The starting design is a 126-residue nanobody whose CDR3 loop lies against a strand and the nearby loops of its target, a DUF4258 domain-containing protein from Maricaulaceae. Every structure and outcome here is a computed prediction, not a laboratory measurement.

Target sequence: MKLRLTAHAAERIGARGISTDQIKAALTDPDWTTPDPEDPVLVRYYKAMPVPDGRVLRVVARRESGEHAIVTAFFDRGARRGRSE

Starting nanobody: QVQLQESGGGLVQAGGSLRLSCAASGSLSRFNGAGWYRQAPGKEREFVAGIVSDGRTLYADSVKGRFTISRDNAKNTVYLQMNSLKPEDTAVYYCAVSRAYFPRLGAIREELMDYWGQGTQVTVSS

Co-folded model of the target and the binder:
Amino acid sequence: MKLRLTAHAAERIGARGISTDQIKAALTDPDWTTPDPEDPVLVRYYKAMPVPDGRVLRVVARRESGEHAIVTAFFDRGARRGRSE
Amino acid sequence: QVQLQESGGGLVQAGGSLRLSCAASGSLSRFNGAGWYRQAPGKEREFVAGIVSDGRTLYADSVKGRFTISRDNAKNTVYLQMNSLKPEDTAVYYCAVSRAYFPRLGAIREELMDYWGQGTQVTVSS
Repeated sequence: MKLRLTAHAAERIGARGISTDQIKAALTDPDWTTPDPEDPVLVRYYKAMPVPDGRVLRVVARRESGEHAIVTAFFDRGARRGRSE
Repeated sequence: QVQLQESGGGLVQAGGSLRLSCAASGSLSRFNGAGWYRQAPGKEREFVAGIVSDGRTLYADSVKGRFTISRDNAKNTVYLQMNSLKPEDTAVYYCAVSRAYFPRLGAIREELMDYWGQGTQVTVSS
């Protein structure tokens, strides 16, 4: 899987403590995805991350031929975790 | 924007059957997820059944084998066939739809539903 980020996006995502491996995990095995409400060519990928505390990572990306153009990633406090049975 | 309207509820004896319908005012094909929830008096709303656009289904353990969810995109309608009804199935039943895509159906949650119907009462008497 190829990722494409601007230097600015990579710096901001790194400052949030988000690794490339976490981004790849959300892109390859999301818990759910939605179209971006503000820009429909973008997709929001959501994954509950067991580390650090089960918070939900949102990765916003545009699908391109053979790669993902990453716009941003952050832990989304508004995205509720799935409930265990 | 879509509006959902449930129908098919009513009073039925234990062991009986009902078929609920949920009609969407617009194209249902825009919503990958659809489901049924229910709320009994004094209880929290709970998941009953879900279906995604590729046809995979998920059921609450309490209704497995008795309830069947289905979807007819040509009619913009989601159905819930309820067989072998029990008094504990008495509740208001709500349909809901989501634009979210669910690779694993266990991720379907109430919080991810975008639109809800008004509800239809199902009452199962002994």

Numbering is sequential along each chain and follows no antibody scheme. The binder's Tyr101 makes a backbone-to-backbone hydrogen bond with target Thr33, while binder Phe102, Arg109 and Leu112 gather around target Trp32. Binder Arg104 forms salt bridges with target Asp29 and Asp31, although it also lies near the like charge of target Lys47. Each variant is built on the working design, meaning the best so far, which at first is this nanobody.

The first variant puts proline in place of Tyr101 and histidine in place of Phe102, the CDR3 residues that meet target Thr33 and Trp32, respectively. Against the target, this form is predicted to perform far worse than the working design. No reliable pose emerges. Proline lacks a backbone NH and may disrupt pairing with the strand, while histidine is more polar than phenylalanine, but the two effects cannot be separated.

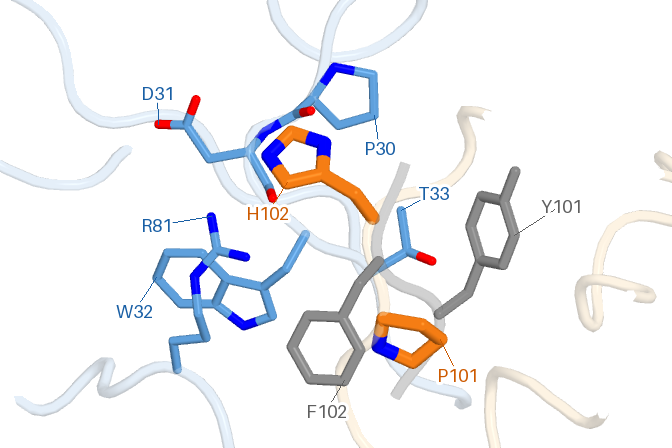
Proline and histidine in place of binder Tyr101 and Phe102, with old side chains gray, new ones orange, and target residues including Trp32 and Thr33 blue. In every panel, a dashed line is a polar contact in that particular model; some don't hold up in repeat predictions, and the text doesn't count them.

Next comes phenylalanine in place of Leu112, which rests against target Trp32. With this substitution, the modelled binder appears to hold the target less tightly. Its placement is uncertain, but a rigid ring may fit poorly where the branched leucine sits.

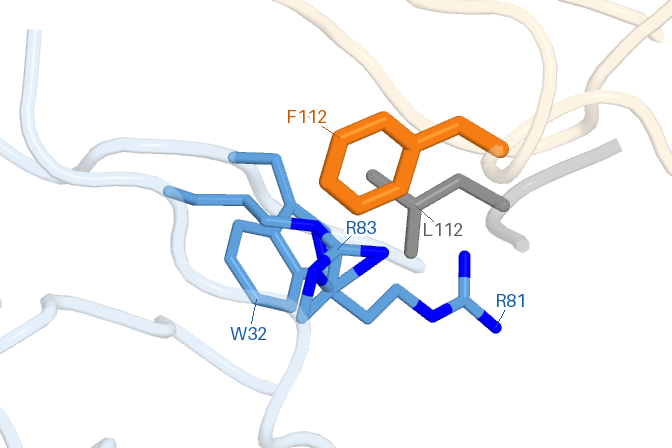
Phenylalanine in place of binder Leu112, with target Trp32, Arg81 and Arg83.

Another CDR3 variant combines glutamine in place of Arg99, which leans on target Pro35, with valine in place of Ala107, which touches target Asp31. The predicted effect is weaker binding. The new contacts cannot be read reliably, and either the loss of the long, charged arginine or the branching of valine could be responsible.

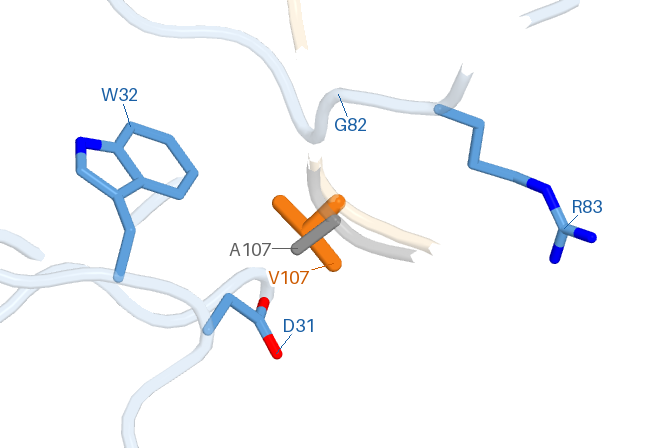
Valine in place of binder Ala107, with target Asp31, Trp32, Gly82 and Arg83.

Consider tryptophan in place of Arg109, which lies against target Trp32, Arg81 and Gly82 and hydrogen bonds to the backbone of target Arg80. The tryptophan form is expected to perform worse than the working design. It has no dependable pose. A stiff indole probably cannot reproduce the reach of arginine toward the target backbone.

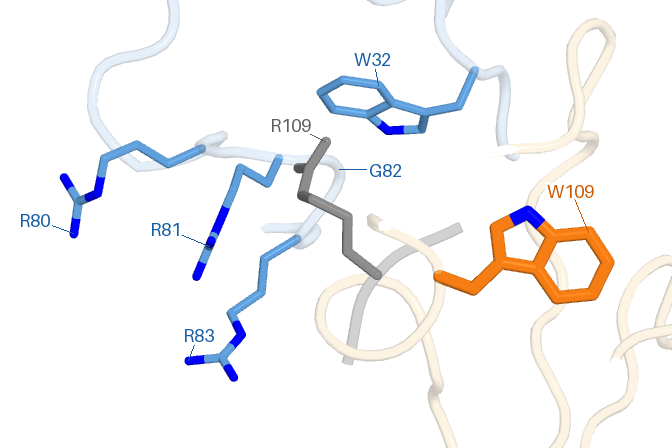
Tryptophan in place of binder Arg109, with target Trp32 and Arg80 through Arg83.

Now take glutamate in place of Ala100, a CDR3 residue that only grazes target Trp32, Thr33 and Thr34. With glutamate, the binder is predicted to bind far less tightly. Its position on the target is unresolved, though a longer, charged side chain may be hard to accommodate so near the strand.

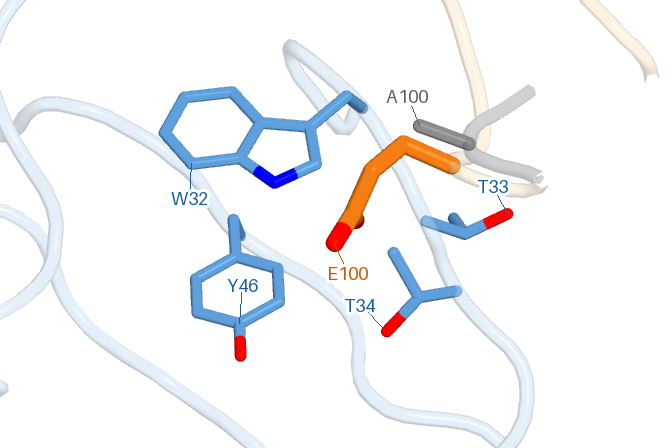
Glutamate in place of binder Ala100, laid onto the earlier design's pose beside target Trp32, Thr33, Thr34 and Tyr46.

Tyrosine in place of Leu112 again alters a contact with target Trp32. The computed effect is that binding gets much weaker. No trustworthy arrangement is found. As with phenylalanine, the ring may have an unsuitable shape, and the hydroxyl could add a cost if buried without a partner.

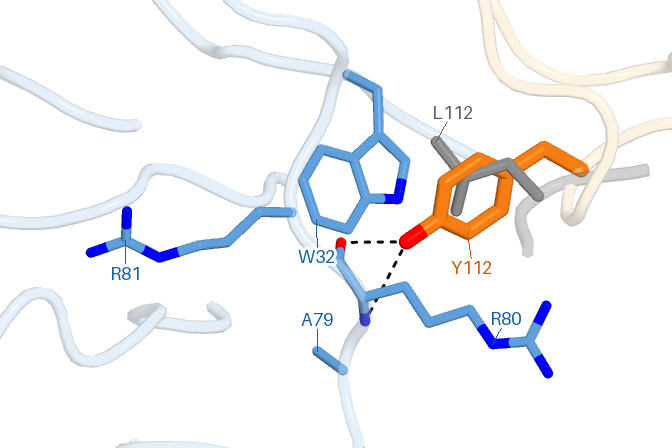
Tyrosine in place of binder Leu112, with target Trp32, Ala79, Arg80 and Arg81.

The next substitution is serine in place of Ala100, whose methyl group makes only glancing contact with the target strand. The serine form is predicted to perform about on a par with the working design. Serine gains a hydrogen bond to target Thr34, which perhaps only repays the cost of taking its hydroxyl out of water. The working design keeps alanine and is still the starting nanobody.

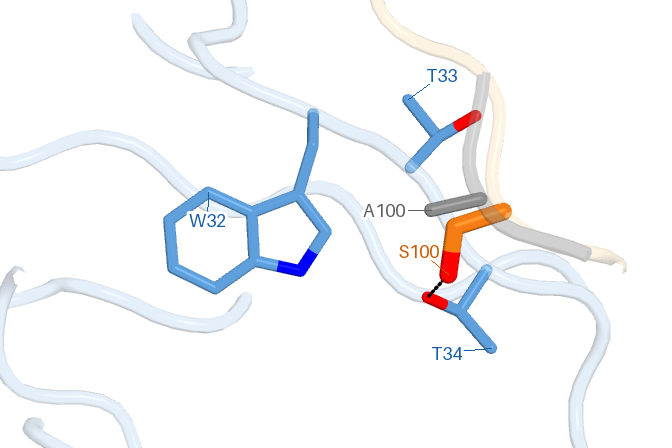
Serine in place of binder Ala100, with target Trp32, Thr33 and Thr34.

Leucine in place of Ala100, at that same light contact, is paired with leucine in place of Glu111, a CDR3 residue with no lasting target contact. With both, the modelled binder appears to bind far less tightly. It finds no convincing pose. Crowding at position 100 would fit the glutamate and serine results, but the loss of Glu111 may also matter.

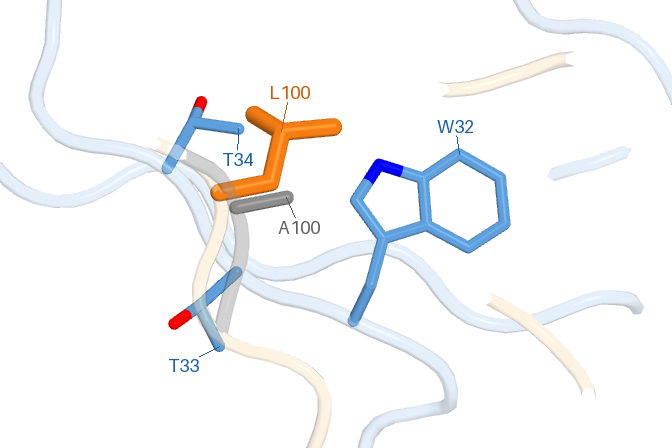
Leucine in place of binder Ala100, laid onto the earlier design's pose beside target Trp32, Thr33 and Thr34.

Methionine in place of Phe102 exchanges the ring lying against target Trp32 for a flexible chain. The expected effect is much weaker binding. The new geometry is uncertain, but the result suggests that hydrophobicity alone is not enough here and that a flat aromatic face helps.

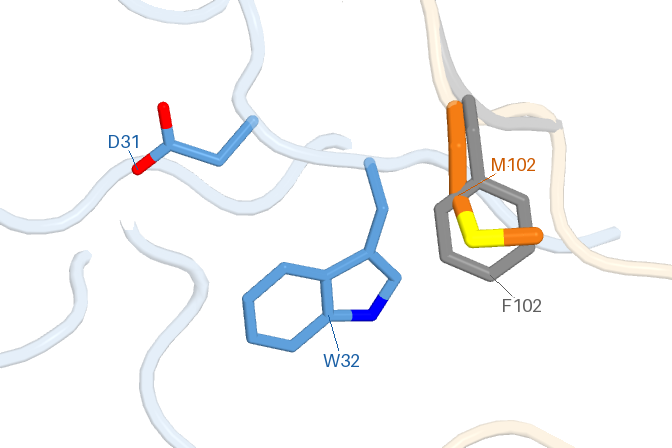
Methionine in place of binder Phe102, with target Asp31 and Trp32.

Histidine in place of Arg109 changes the residue that spans target Trp32 and the stretch from Arg80 to Gly82. In the prediction, the histidine form performs worse than the working design. Its contacts are undetermined. Histidine is smaller than tryptophan, so their shared shortcoming is plausibly the lack of arginine's flexible reach and charged, hydrogen-bonding tip.

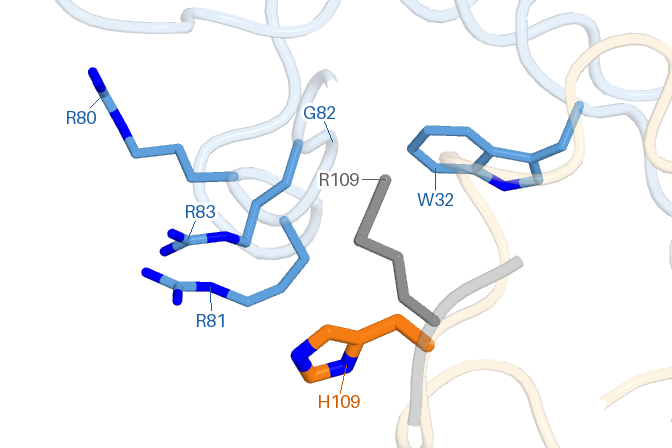
Histidine in place of binder Arg109, with target Trp32 and Arg80 through Arg83.

Two arginines now change together, with tyrosine in place of Arg104, the partner of target Asp29 and Asp31, and isoleucine in place of Arg109, which bonds to the backbone of target Arg80. With this pair, the binder is computed to bind far less tightly. It cannot be placed with confidence. Neither new side chain can form a salt bridge, a likely cost at position 104, although the other substitutions at 109 are unfavorable even alone.

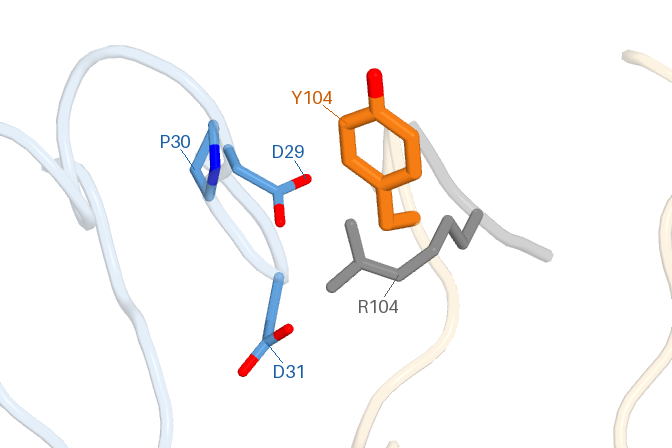
Tyrosine in place of binder Arg104, with target Asp29, Pro30 and Asp31.

Tyrosine in place of Phe102 adds a hydroxyl to the ring that meets target Trp32. The predicted effect is that binding gets weaker. The pose is again unsettled. The loss is smaller than with methionine, which suggests that the ring is useful but a polar tip is unwelcome.

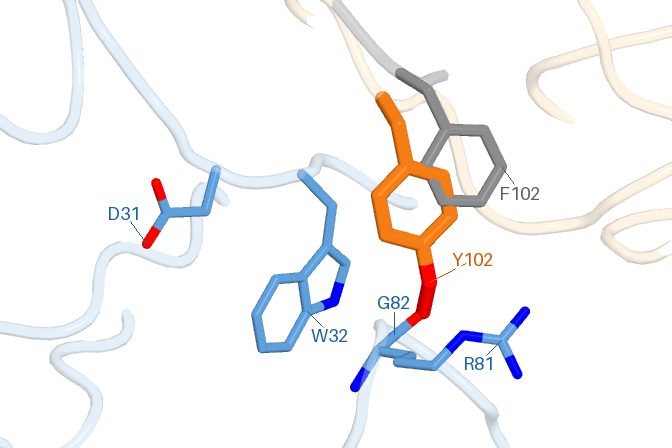
Tyrosine in place of binder Phe102, with target Asp31, Trp32, Arg81 and Gly82.

Methionine in place of Leu112 offers target Trp32 an unbranched neighbor of similar size. This form is expected to perform far worse than the working design. No firm pose is available to inspect. Since phenylalanine, tyrosine and methionine all fall short, the position seems to depend on leucine's particular shape. The working design remains unchanged.

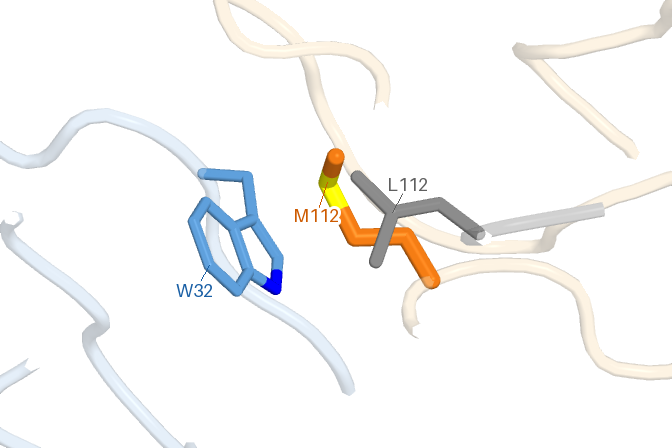
Methionine in place of binder Leu112, with target Trp32.

The next variant has tyrosine in place of Phe31, a binder CDR1 residue without a steady target contact, and asparagine in place of Pro103, which sits against target Pro30. With these substitutions, the modelled binder appears to bind more tightly, and both enter the working design.

Asn103 still touches target Pro30, hydrogen bonds to its backbone, and makes a backbone-to-backbone bond with target Asp31. Binder Arg104 gains its own backbone bond and close contact with that aspartate, while binder Phe102 loses its contact with target Trp32. Replacing proline frees a backbone NH and relaxes the loop, which may let it pair more fully with the target. Binder Tyr31 makes no steady contact, so Asn103 is the likelier contributor, but no variant isolates it.

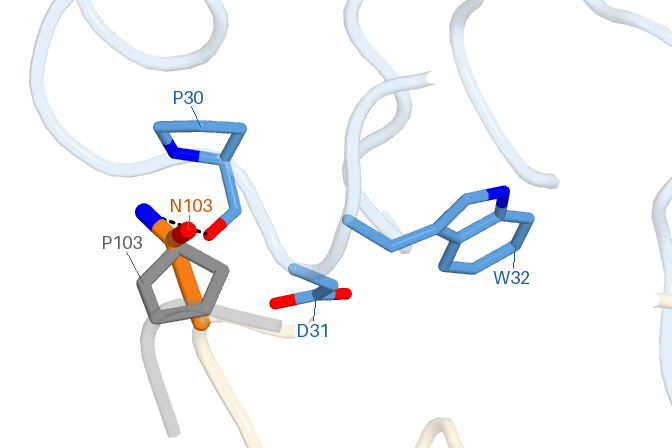
Asparagine in place of binder Pro103, with target Pro30, Asp31 and Trp32.

On this background comes tyrosine in place of Ala107, which now touches target Trp32. The expected effect is stronger binding, and the tyrosine is carried forward. Tyr107 lies against target Asp31, Trp32, Arg81 and Gly82 and hydrogen bonds to the Gly82 backbone. Binder Arg109 trades its contact with target Trp32 for one with Arg80. The large ring probably fills space between the target's strand and its C-terminal stretch that alanine leaves open.

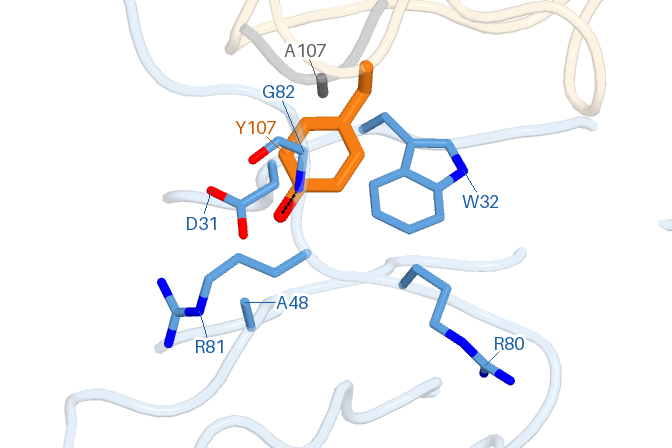
Tyrosine in place of binder Ala107, with target Asp31, Trp32, Ala48 and Arg80 through Gly82.

In CDR1, consider phenylalanine in place of Gly33, which has no persistent contact with the target. The phenylalanine form is predicted to perform better than the working design and replaces it. Phe33 has no persistent contact either, so direct packing does not explain the gain.

The differences appear in CDR3. Binder Arg104 and Arg109 gain hydrogen bonds to the backbones of target Pro30 and Ala79, respectively, and binder Tyr107 reaches target Ala48. Meanwhile, binder Asn103 and Arg104 lose their packing against target Pro30 and Asp31, and binder Gly106 loses a backbone bond to target Arg83. The new ring may support CDR3 from within the nanobody, though this is conjecture.

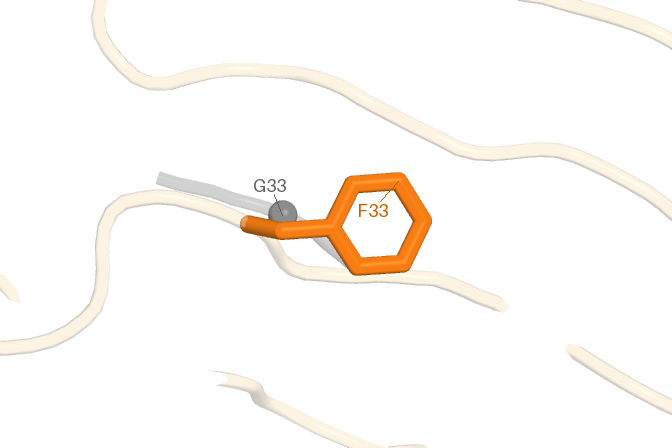
Phenylalanine in place of binder Gly33, with no target residue near enough to be drawn.

The best design overall carries Tyr31, Phe33, Asn103 and Tyr107. It is predicted to perform far better than the starting nanobody, and its interface is modelled with moderate confidence.

Final nanobody: QVQLQESGGGLVQAGGSLRLSCAASGSLSRYNFAGWYRQAPGKEREFVAGIVSDGRTLYADSVKGRFTISRDNAKNTVYLQMNSLKPEDTAVYYCAVSRAYFNRLGYIREELMDYWGQGTQVTVSS

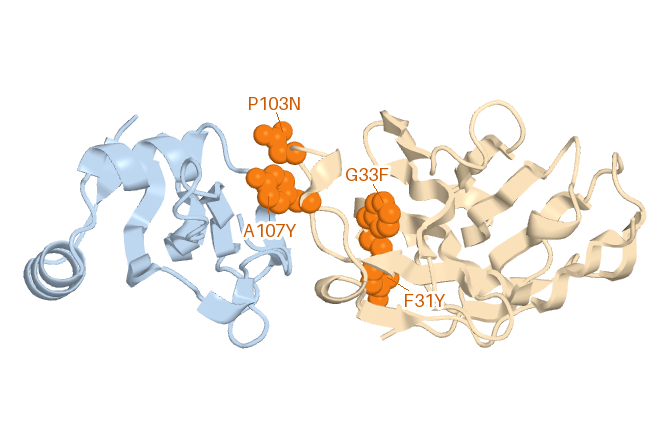
The whole final complex, with the target pale blue, the binder pale orange, and side chains that differ from the start as orange spheres.

For this target, the predictions favor a CDR3 that pairs with the backbone from Pro30 to Thr33 and surrounds Trp32. In the final model, binder Tyr101, Asn103 and Arg104 supply the backbone pairing, and Arg104 adds a positive charge for target Asp29 and Asp31. Around target Trp32, the preferred binder residues are phenylalanine at 102, whose contact is present in the final model, tyrosine at 107 and leucine at 112. Arginine at 109 reaches the backbone of target Ala79 and Arg80, while binder Arg99 rests on target Pro35. Position 100 is best kept small, as alanine or serine, and phenylalanine at binder position 33 seems to help indirectly.

The predictions disfavor glutamate at 100, methionine or tyrosine at 102, tryptophan or histidine at 109, and aromatic rings or methionine at 112. Glutamine at 99, leucine at 100 or 111, proline at 101, histidine at 102, tyrosine at 104 and valine at 107 also call for caution, although each is seen only alongside another substitution.